Editing a nanobody against a corrinoid adenosyltransferase

The target, a corrinoid adenosyltransferase from Chloroflexota (possibly one domain of it): MAEFFTGRGDDGTTGLLGPERIPKHHPRAEAMGAVDEAAAALGLARALLTDESLRSTLLDAQRDLYHLMAEVAAPGEAAGRFRVIDAARVAWLEDEIRRLSHGLRVPSGFVVGGDSPPGGALDLARTVVRRAERRLAGLVDDGQVENVQLLRYLNRLSSLCFVMILAEYQRSGIDPTPARR

The starting nanobody: QVQLVESGGGLVQAGGSLRLACIASGRTDDIATMAWFRQAPGKEREFVAAINSDEGKTYYGESVKGRFTISRDNAKNTVYLQMNRLKPEDTAVYFCAANEINLEITINPQLYGFWGQGTQVTVSS

Here is the predicted structure of the unmutated complex.
């Protein structure tokens, strides 16, 4: 409990896992914040979904994002101690996408989100995940994060969100709204 | 990071042919699906064709099926679009796109994470 009430963030900096502190706008802090927001957006979508299989998939993804954040927060050589997201977790996302895609009718053009509450939340989550992916890509390119599976994970997760939107609409008898008439 | 560069566009008479190429560079090991989309002025971007890396399975938009052929040279990280019996309606900017997942749902542009800058194809009557 003690570290939750330090007030140390009030000076415009935040702590990493370990003694190092960085400015809150530092690229590592931006990436961690974006992943944290992505996990929250998945949580909103999960709260609005009624399909237990979809809810379970999102919960597992949120737990994976927790581990992803921990590895990103770990400075330098310490990152290996937090390495949980690997090729098998990426493959799990790919299998989920494949499972949801089977038999799915897909619109040929751009669609706009918001045809149902869970669809709108998933669409927001998709875009937040994509922003997190861009932030993490910068860290990987700069050599600050070694595990490229984290980047692959976020890439697949945004695709999962989109496929899940379409699957949810199809299960609900909703035709997606085209971006153009 | 993947970079896609298209080539082979140009002006052609109706009934003619063109061959487009798209060369991928950067982290190409992660590319699973490559595709062509097109966009005419004032219209939405339209799916043309896609090819998956595993087994080479191909997909075509209804308006081009039978006239266009997509192929892939994995050694050169290049995808080709052979366009035959071109019509004025085929006039558009043609975009190469790439996706990291082999999926049967290849026709929606929102699933593609990497895009080229496009090459102009103009078909005159």
């Amino acid at each position: 409990m003690a570290e939750f009430f330090t007030g140390r963030g009030d000076d415009g900096t935040t702590g990493l896992l370990g003694p190092e502190r960085i400015p809150k706008h530092h690229p590592r802090a931006e990436a961690m914040g974006a992943v944290d927001e992505a996990a929250a957006a998945l949580g909103l979508a999960r709260a609005l979904l009624t399909d237990e299989s979809l809810r379970s998939t999102l919960l597992d993804a949120q737990r994976d994002l927790y581990h992803l954040m921990a590895e990103v927060a770990a400075p330098g050589e310490a990152a290996g101690r937090f390495r949980v997201i690997d090729a098998a977790r990426v493959a799990w996302l790919e299998d989920e996408i494949r499972r949801l895609s089977h038999g799915l009718r897909v619109p040929s053009g751009f669609v706009v989100g918001g045809d149902s509450p869970p669809g709108g939340a998933l669409d927001l989550a998709r875009t937040v995940v994509r922003r997190a992916e861009r932030r993490l890509a910068g860290l990987v390119d700069d050599g600050q994060v070694e595990n490229v599976q984290l980047l692959r994970y976020l890439n697949r997760l945004s695709s999962l969100c989109f496929v899940m939107i379409l699957a949810e609409y199809q299960r609900s008898g909703i035709d997606p709204t085209p971006a153009r008439r | 990071q993947v970079q896609l560069v298209e080539s082979g566009g140009g002006l052609v008479q109706a009934g003619g042919s063109l061959r487009l190429a798209c060369i991928a560079s950067g982290r190409t090991d992660d590319i699973a699906t490559m595709a062509w989309f097109r966009q005419a002025p004032g219209k939405e971007r339209e799916f043309v064709a896609a090819i998956n890396s595993d087994e080479g399975k191909t997909y075509y938009g209804e308006s081009v099926k039978g006239r266009f052929t997509i192929s892939r040279d994995n050694a050169k990280n290049t995808v080709y679009l052979q366009m035959n019996r071109l019509k004025p309606e085929d006039t558009a900017v043609y975009f190469c796109a790439a996706n990291e997942i082999n999926l049967e749902i290849t026709i929606n542009p929102q699933l593609y994470g990497f895009w080229g800058q496009g090459t102009q194809v103009t078909v005159s009557s």

The site combines a target loop, including Val106 through Val111, with helices carrying Ile97, Ser101, Asn155, Arg156 and Phe162. The binder meets it mainly through CDR3, with further contacts from CDR1 and the framework. Residues are numbered sequentially along each chain, not by an antibody scheme. Every structure here, and every gain, loss or tie, is a computational estimate rather than a measurement. Each variant is made from the current lead and compared with it, beginning with the starting nanobody.

Q: What does R27Y do in CDR1?

A: The predicted effect is neutral. Binder Arg27 forms a salt bridge with target Asp141, whereas tyrosine only grazes Asp141 and Val148. The bridge therefore seems to contribute little, perhaps because water competes for exposed charges. The current lead keeps its arginine.

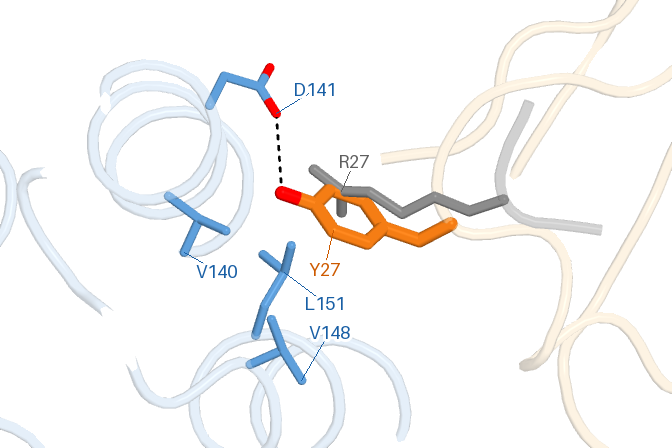
R27Y near target Asp141 and Val148, with the old side chain in gray, the new one in orange and target residues in blue. Dashes in these pictures mark polar contacts in a single prediction; the description keeps to bonds found in a majority of the models.

Q: How does N108R in CDR3 fare?

A: It is a far poorer predicted binder. Binder Asn108 rests against target Val106 and Phe162 and hydrogen bonds to the backbone of target Pro107 and Gly109. With arginine, the complex cannot be modelled reliably. A long, charged side chain probably does not fit so close to the target loop.

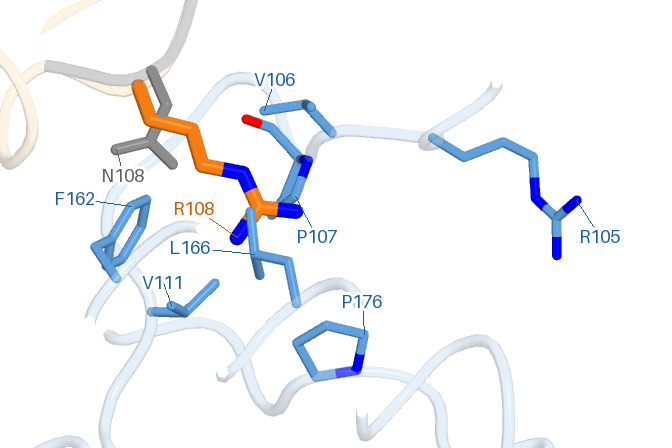
N108R laid onto the earlier design's pose, near target Val106, Pro107 and Phe162.

Q: What about N108S at the same position?

A: Predicted binding is essentially unchanged, and the current lead stays. Serine still touches target Phe162 but gives up the Val106 contact and the backbone hydrogen bonds. Elsewhere, binder Arg45 gains packing against target Phe110, while binder Glu100 loses its hydrogen bond to target Asn155. Small size may matter more at this position than asparagine's particular bonds.

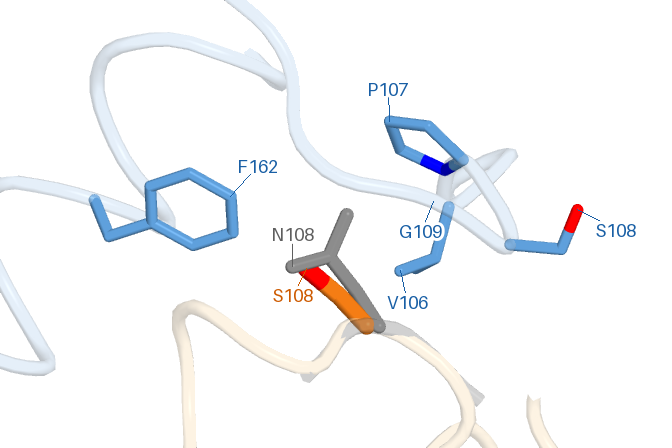
N108S beside target Val106, Pro107, Gly109 and Phe162.

Q: What follows from I107W, one residue earlier?

A: This edit is predicted to destabilize the complex greatly. Binder Ile107 lies along target Val106, Pro107 and Ser108, and the tryptophan variant finds no dependable placement. Both side chains are hydrophobic, so the likely trouble is the size and shape of the indole ring.

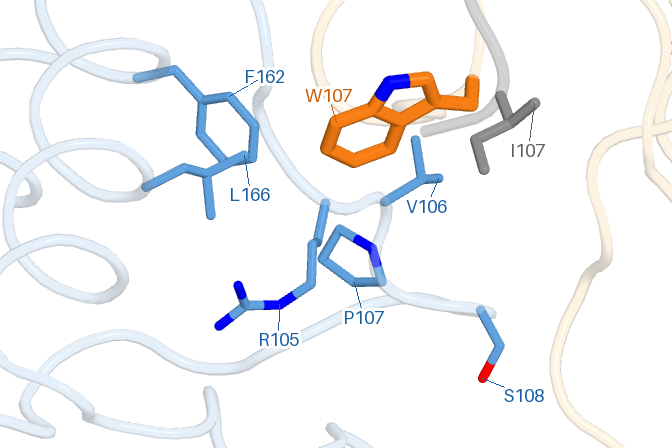
I107W alongside target Val106, Pro107 and Ser108.

Q: How do R27L, I107L and N108V work together?

A: The predicted effect is strongly negative. The edits remove the binder's salt bridge partner for target Asp141, alter the branching against the target loop, and take away the amide that bonds to that loop's backbone. The resulting binding mode is uncertain, and no edit can be singled out. Earlier substitutions at binder positions 27 and 108 were tolerated, but they used different side chains.

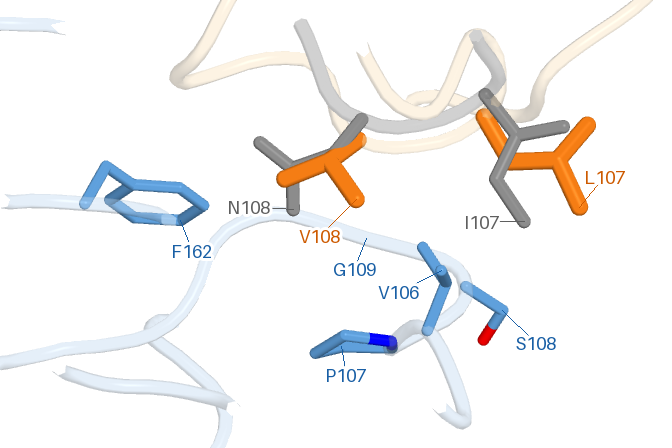
N108V and I107L near target Val106, Pro107, Gly109 and Phe162.

Q: What happens with D30S, I107D and Q110R?

A: The trio makes a much poorer predicted binder, with no trustworthy structure of the complex. In the current lead, binder Asp30 pairs with target Arg152, and binder Ile107 offers the target loop a nonpolar surface. Binder Gln110 packs against target Phe110, Val111 and Phe162 and hydrogen bonds to the Val111 backbone. Losing the ion pair could hurt, as could either new charge.

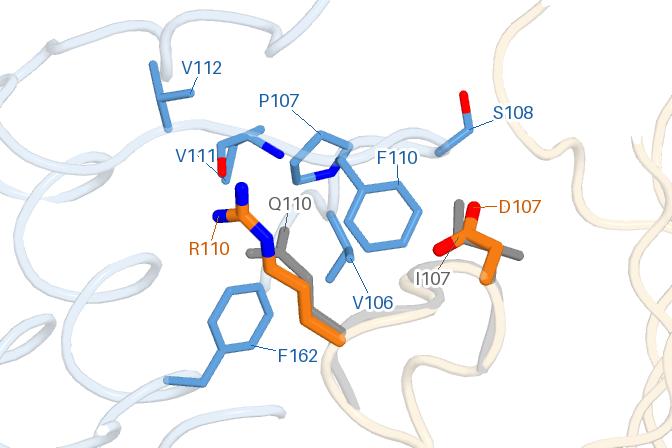
Q110R and I107D laid onto the earlier design's pose, near target Val106, Phe110, Val111 and Phe162.

Q: And Q110R alone?

A: The predicted effect is again strongly negative, so this edit is enough to cause a large loss without the other two. Binder Gln110 brings a neutral amide to a backbone group flanked by hydrophobic target residues. Arginine, whose placement remains unresolved, is plausibly too long and too costly to strip of water there.

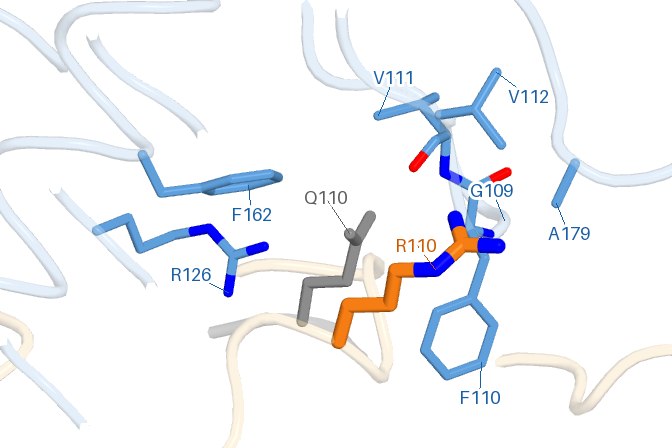
Q110R laid onto the earlier design's pose, among target Phe110, Val111, Arg126 and Phe162.

Q: What does the opposite charge, Q110D, do?

A: It too is predicted to destabilize the complex severely, and no convincing arrangement emerges. Glutamine can donate a hydrogen bond to the backbone of target Val111, while a charged aspartate side chain can only accept. Burying a carboxylate between target Phe110 and Phe162 would also be expensive.

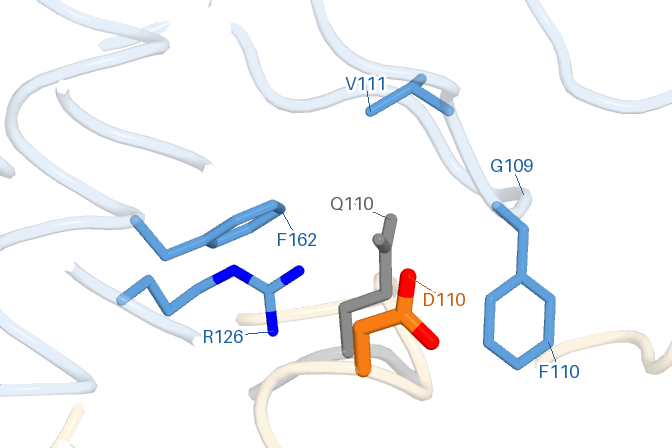
Q110D laid onto the earlier design's pose, among target Phe110, Val111, Arg126 and Phe162.

Q: Where does P109I lead?

A: To a far poorer predicted binder, which cannot be positioned with confidence. Binder Pro109 sits against target Gly109 and Phe110. Proline also restricts its own backbone, so it may hold its neighbours, binder Asn108 and Gln110, in position for their hydrogen bonds. Isoleucine keeps the nonpolar character without that constraint.

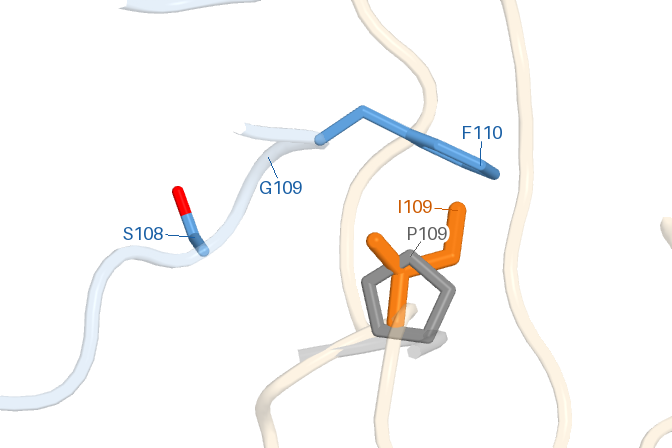
P109I next to target Ser108, Gly109 and Phe110.

Q: How does Q110S compare with the current lead?

A: Its predicted effect is strongly negative, and the modelled complex is unreliable. Serine is polar and uncharged, so charge cannot explain every loss at this position. It is probably too short to reach the target Val111 backbone while covering target Phe110 and Phe162, as glutamine does.

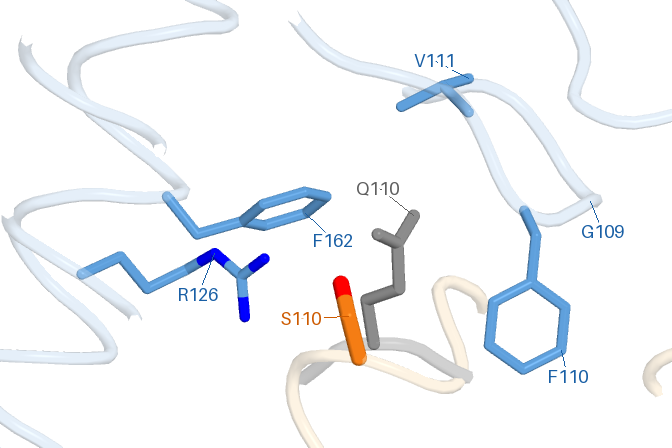
Q110S laid onto the earlier design's pose, near target Phe110, Val111 and Phe162.

Q: What is the effect of I105F in CDR3?

A: This variant is a poorer predicted binder, though the drop is not as steep. Binder Ile105 nestles against target Ser101 and Val106, where a helix gives way to the loop. Phenylalanine's position is uncertain, but a broad, flat ring may suit that corner less well than a branched aliphatic group.

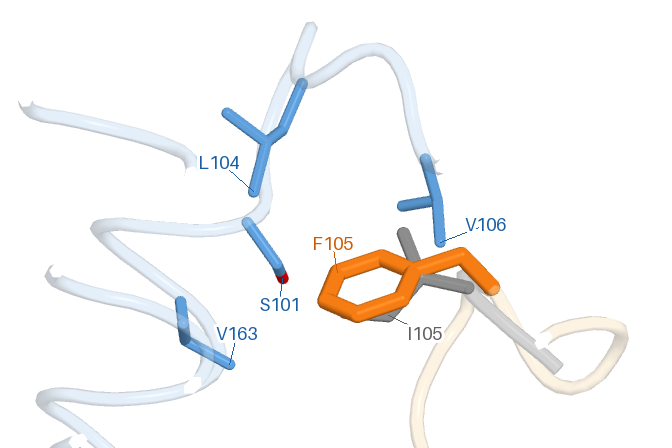
I105F near target Ser101, Leu104, Val106 and Val163.

Q: What comes of combining I101R, N108I and Q110L?

A: Together they are predicted to destabilize the complex greatly, leaving no credible binding mode. Binder Ile101 packs against target Arg156, so arginine there could bring like charges together. The other two edits replace the binder's backbone-bonding amides with hydrocarbon. Any of these changes could contribute.

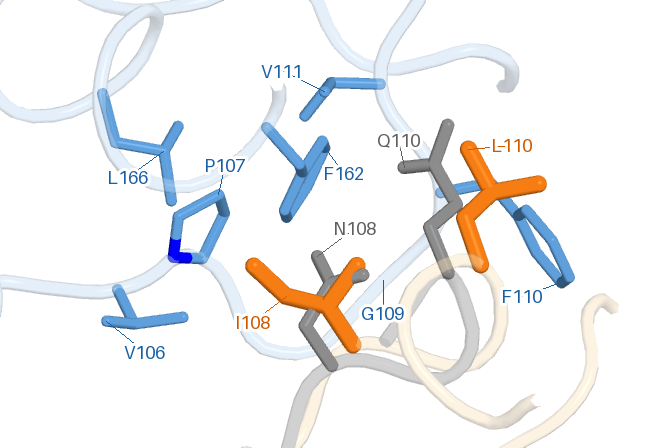
Q110L and N108I laid onto the earlier design's pose, near target Val106, Gly109, Val111 and Phe162.

Q: How does E100T, near the start of CDR3, turn out?

A: It is a better predicted binder and becomes the current lead. Binder Glu100 hydrogen bonds to target Asn155 and forms a salt bridge with Arg156, but it also lies near the like charge of target Glu133. Threonine hydrogen bonds to both Asn155 and Arg156 and packs against the latter. Meanwhile binder Asp30 gains a salt bridge to Arg156, and binder Ile101 gains contact with target Ile97. The benefit may come from relieving repulsion while Arg156 still has an acidic partner.

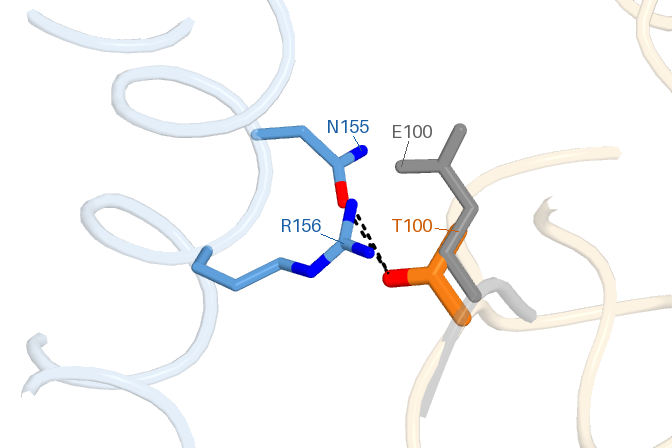
E100T beside target Asn155 and Arg156.

Q: What does Q110S do now that Thr100 is in place?

A: The variant is once more a much poorer predicted binder, without a well-defined complex. Binder Gln110 still lies against target Phe110 and Phe162 and bonds to the Val111 backbone. The change at binder position 100 evidently does not make up for losing that arrangement.

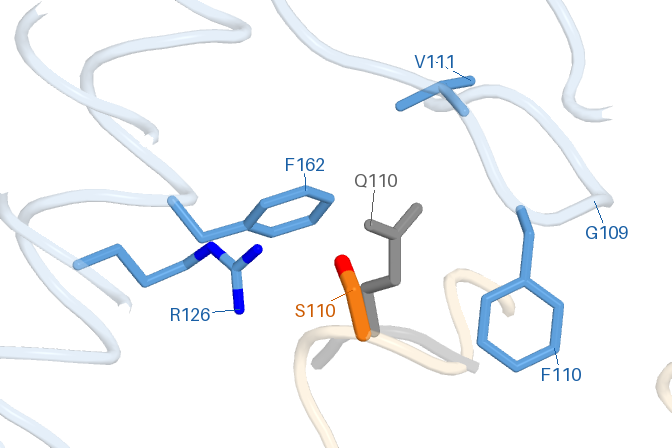
Q110S laid onto the pose of the design carrying Thr100, near target Phe110, Val111 and Phe162.

Q: What about G113H, toward the end of CDR3?

A: The edit is predicted to stabilize the complex and joins E100T in the current lead. Binder Gly113 makes only glancing contact with target Arg130. Histidine packs against Arg130 and hydrogen bonds to it and to target Asn155. Its ring can both donate and accept hydrogen bonds, and seems to fill unused polar space. In the framework, binder Gly42 also regains a backbone hydrogen bond to target Arg180.

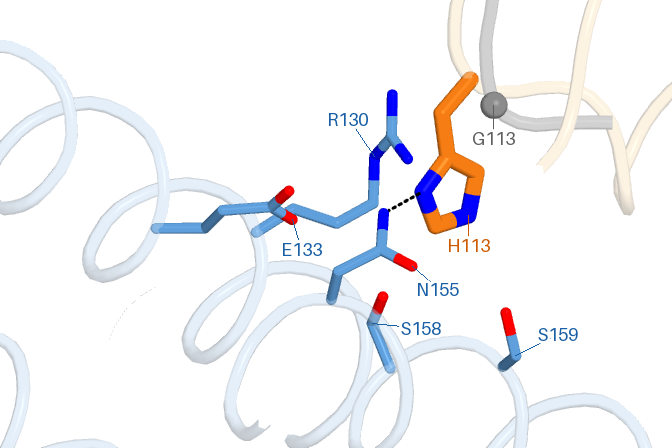
G113H among target Arg130, Glu133 and Asn155.

Q: How does L111F fare?

A: The predicted effect is negative, so leucine stays. Binder Leu111 leans on target Phe162, while phenylalanine also reaches target Val106, Val163 and Leu166. The contacts do not explain the loss. Crowding is possible, and touching more of the target need not mean fitting it better.

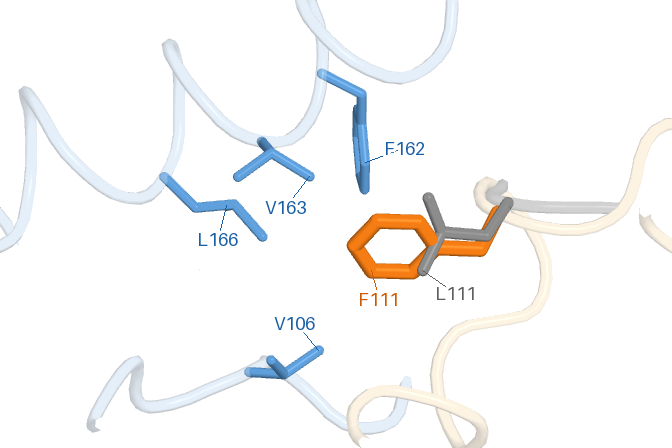
L111F against target Val106, Phe162, Val163 and Leu166.

Q: What results from N99I, L103I and Q110N together?

A: The combination is a better predicted binder and becomes the current lead. Binder position 99 has no lasting target contact before or after. Binder Ile103 rests on target Ser101, whereas leucine touched Ile97 and Arg98. Binder Asn110 keeps glutamine's packing against target Phe110 and Phe162 and its bond to the Val111 backbone, although binder Glu44 loses its hydrogen bond to the Phe110 backbone. No edit can claim the gain alone. Still, asparagine is the only replacement tried at position 110 that retains the amide, which suggests that this group is what the site needs.

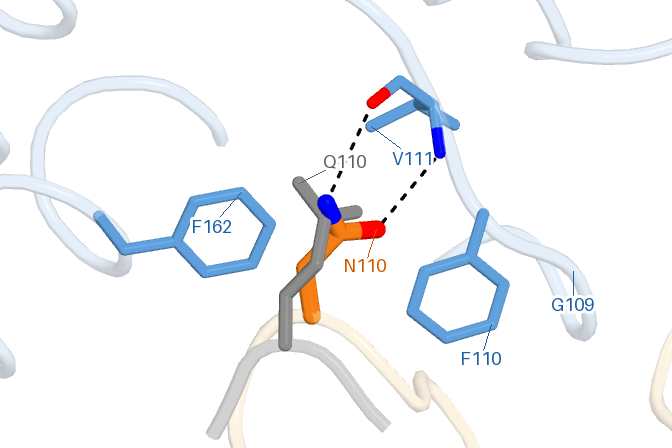
Q110N among target Gly109, Phe110, Val111 and Phe162.

The best design overall carries N99I, E100T, L103I, Q110N and G113H. It is a far better predicted binder than the starting nanobody, and its interface is modelled with confidence.

Its sequence: QVQLVESGGGLVQAGGSLRLACIASGRTDDIATMAWFRQAPGKEREFVAAINSDEGKTYYGESVKGRFTISRDNAKNTVYLQMNRLKPEDTAVYFCAAITINIEITINPNLYHFWGQGTQVTVSS

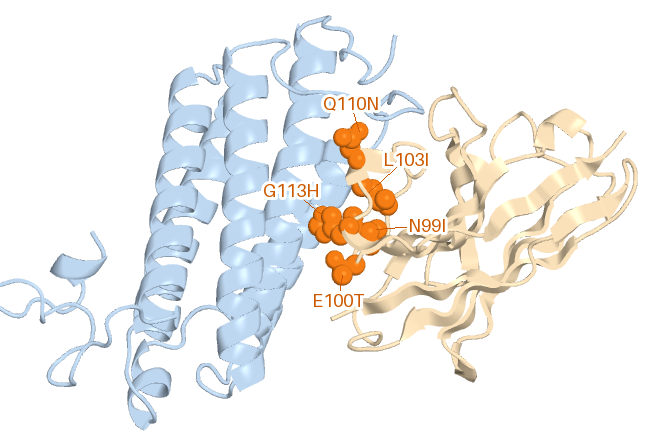
The final complex, with the target in pale blue, the binder in pale orange and side chains that differ from the start as orange spheres.

The predictions favor a CDR3 that closely follows the target loop from Val106 to Val111 and covers Phe162. On the binder, that means isoleucine at 105 and 107, a small polar residue at 108, proline at 109, a neutral amide at 110 and leucine at 111. They argue against aromatic rings at 105, 107 and 111, arginine at 108, and a charge or serine at 110.

Along the target helices, the predictions favor compact hydrogen bonding groups: binder Thr100 for Asn155 and Arg156, and binder His113 for Arg130 and Asn155. Binder Asp30 pairs with target Arg152 and Arg156, though it is never tested alone, and the salt bridge from binder Arg27 appears dispensable. Negative charge seems best placed by those target arginines and kept away from target Glu133.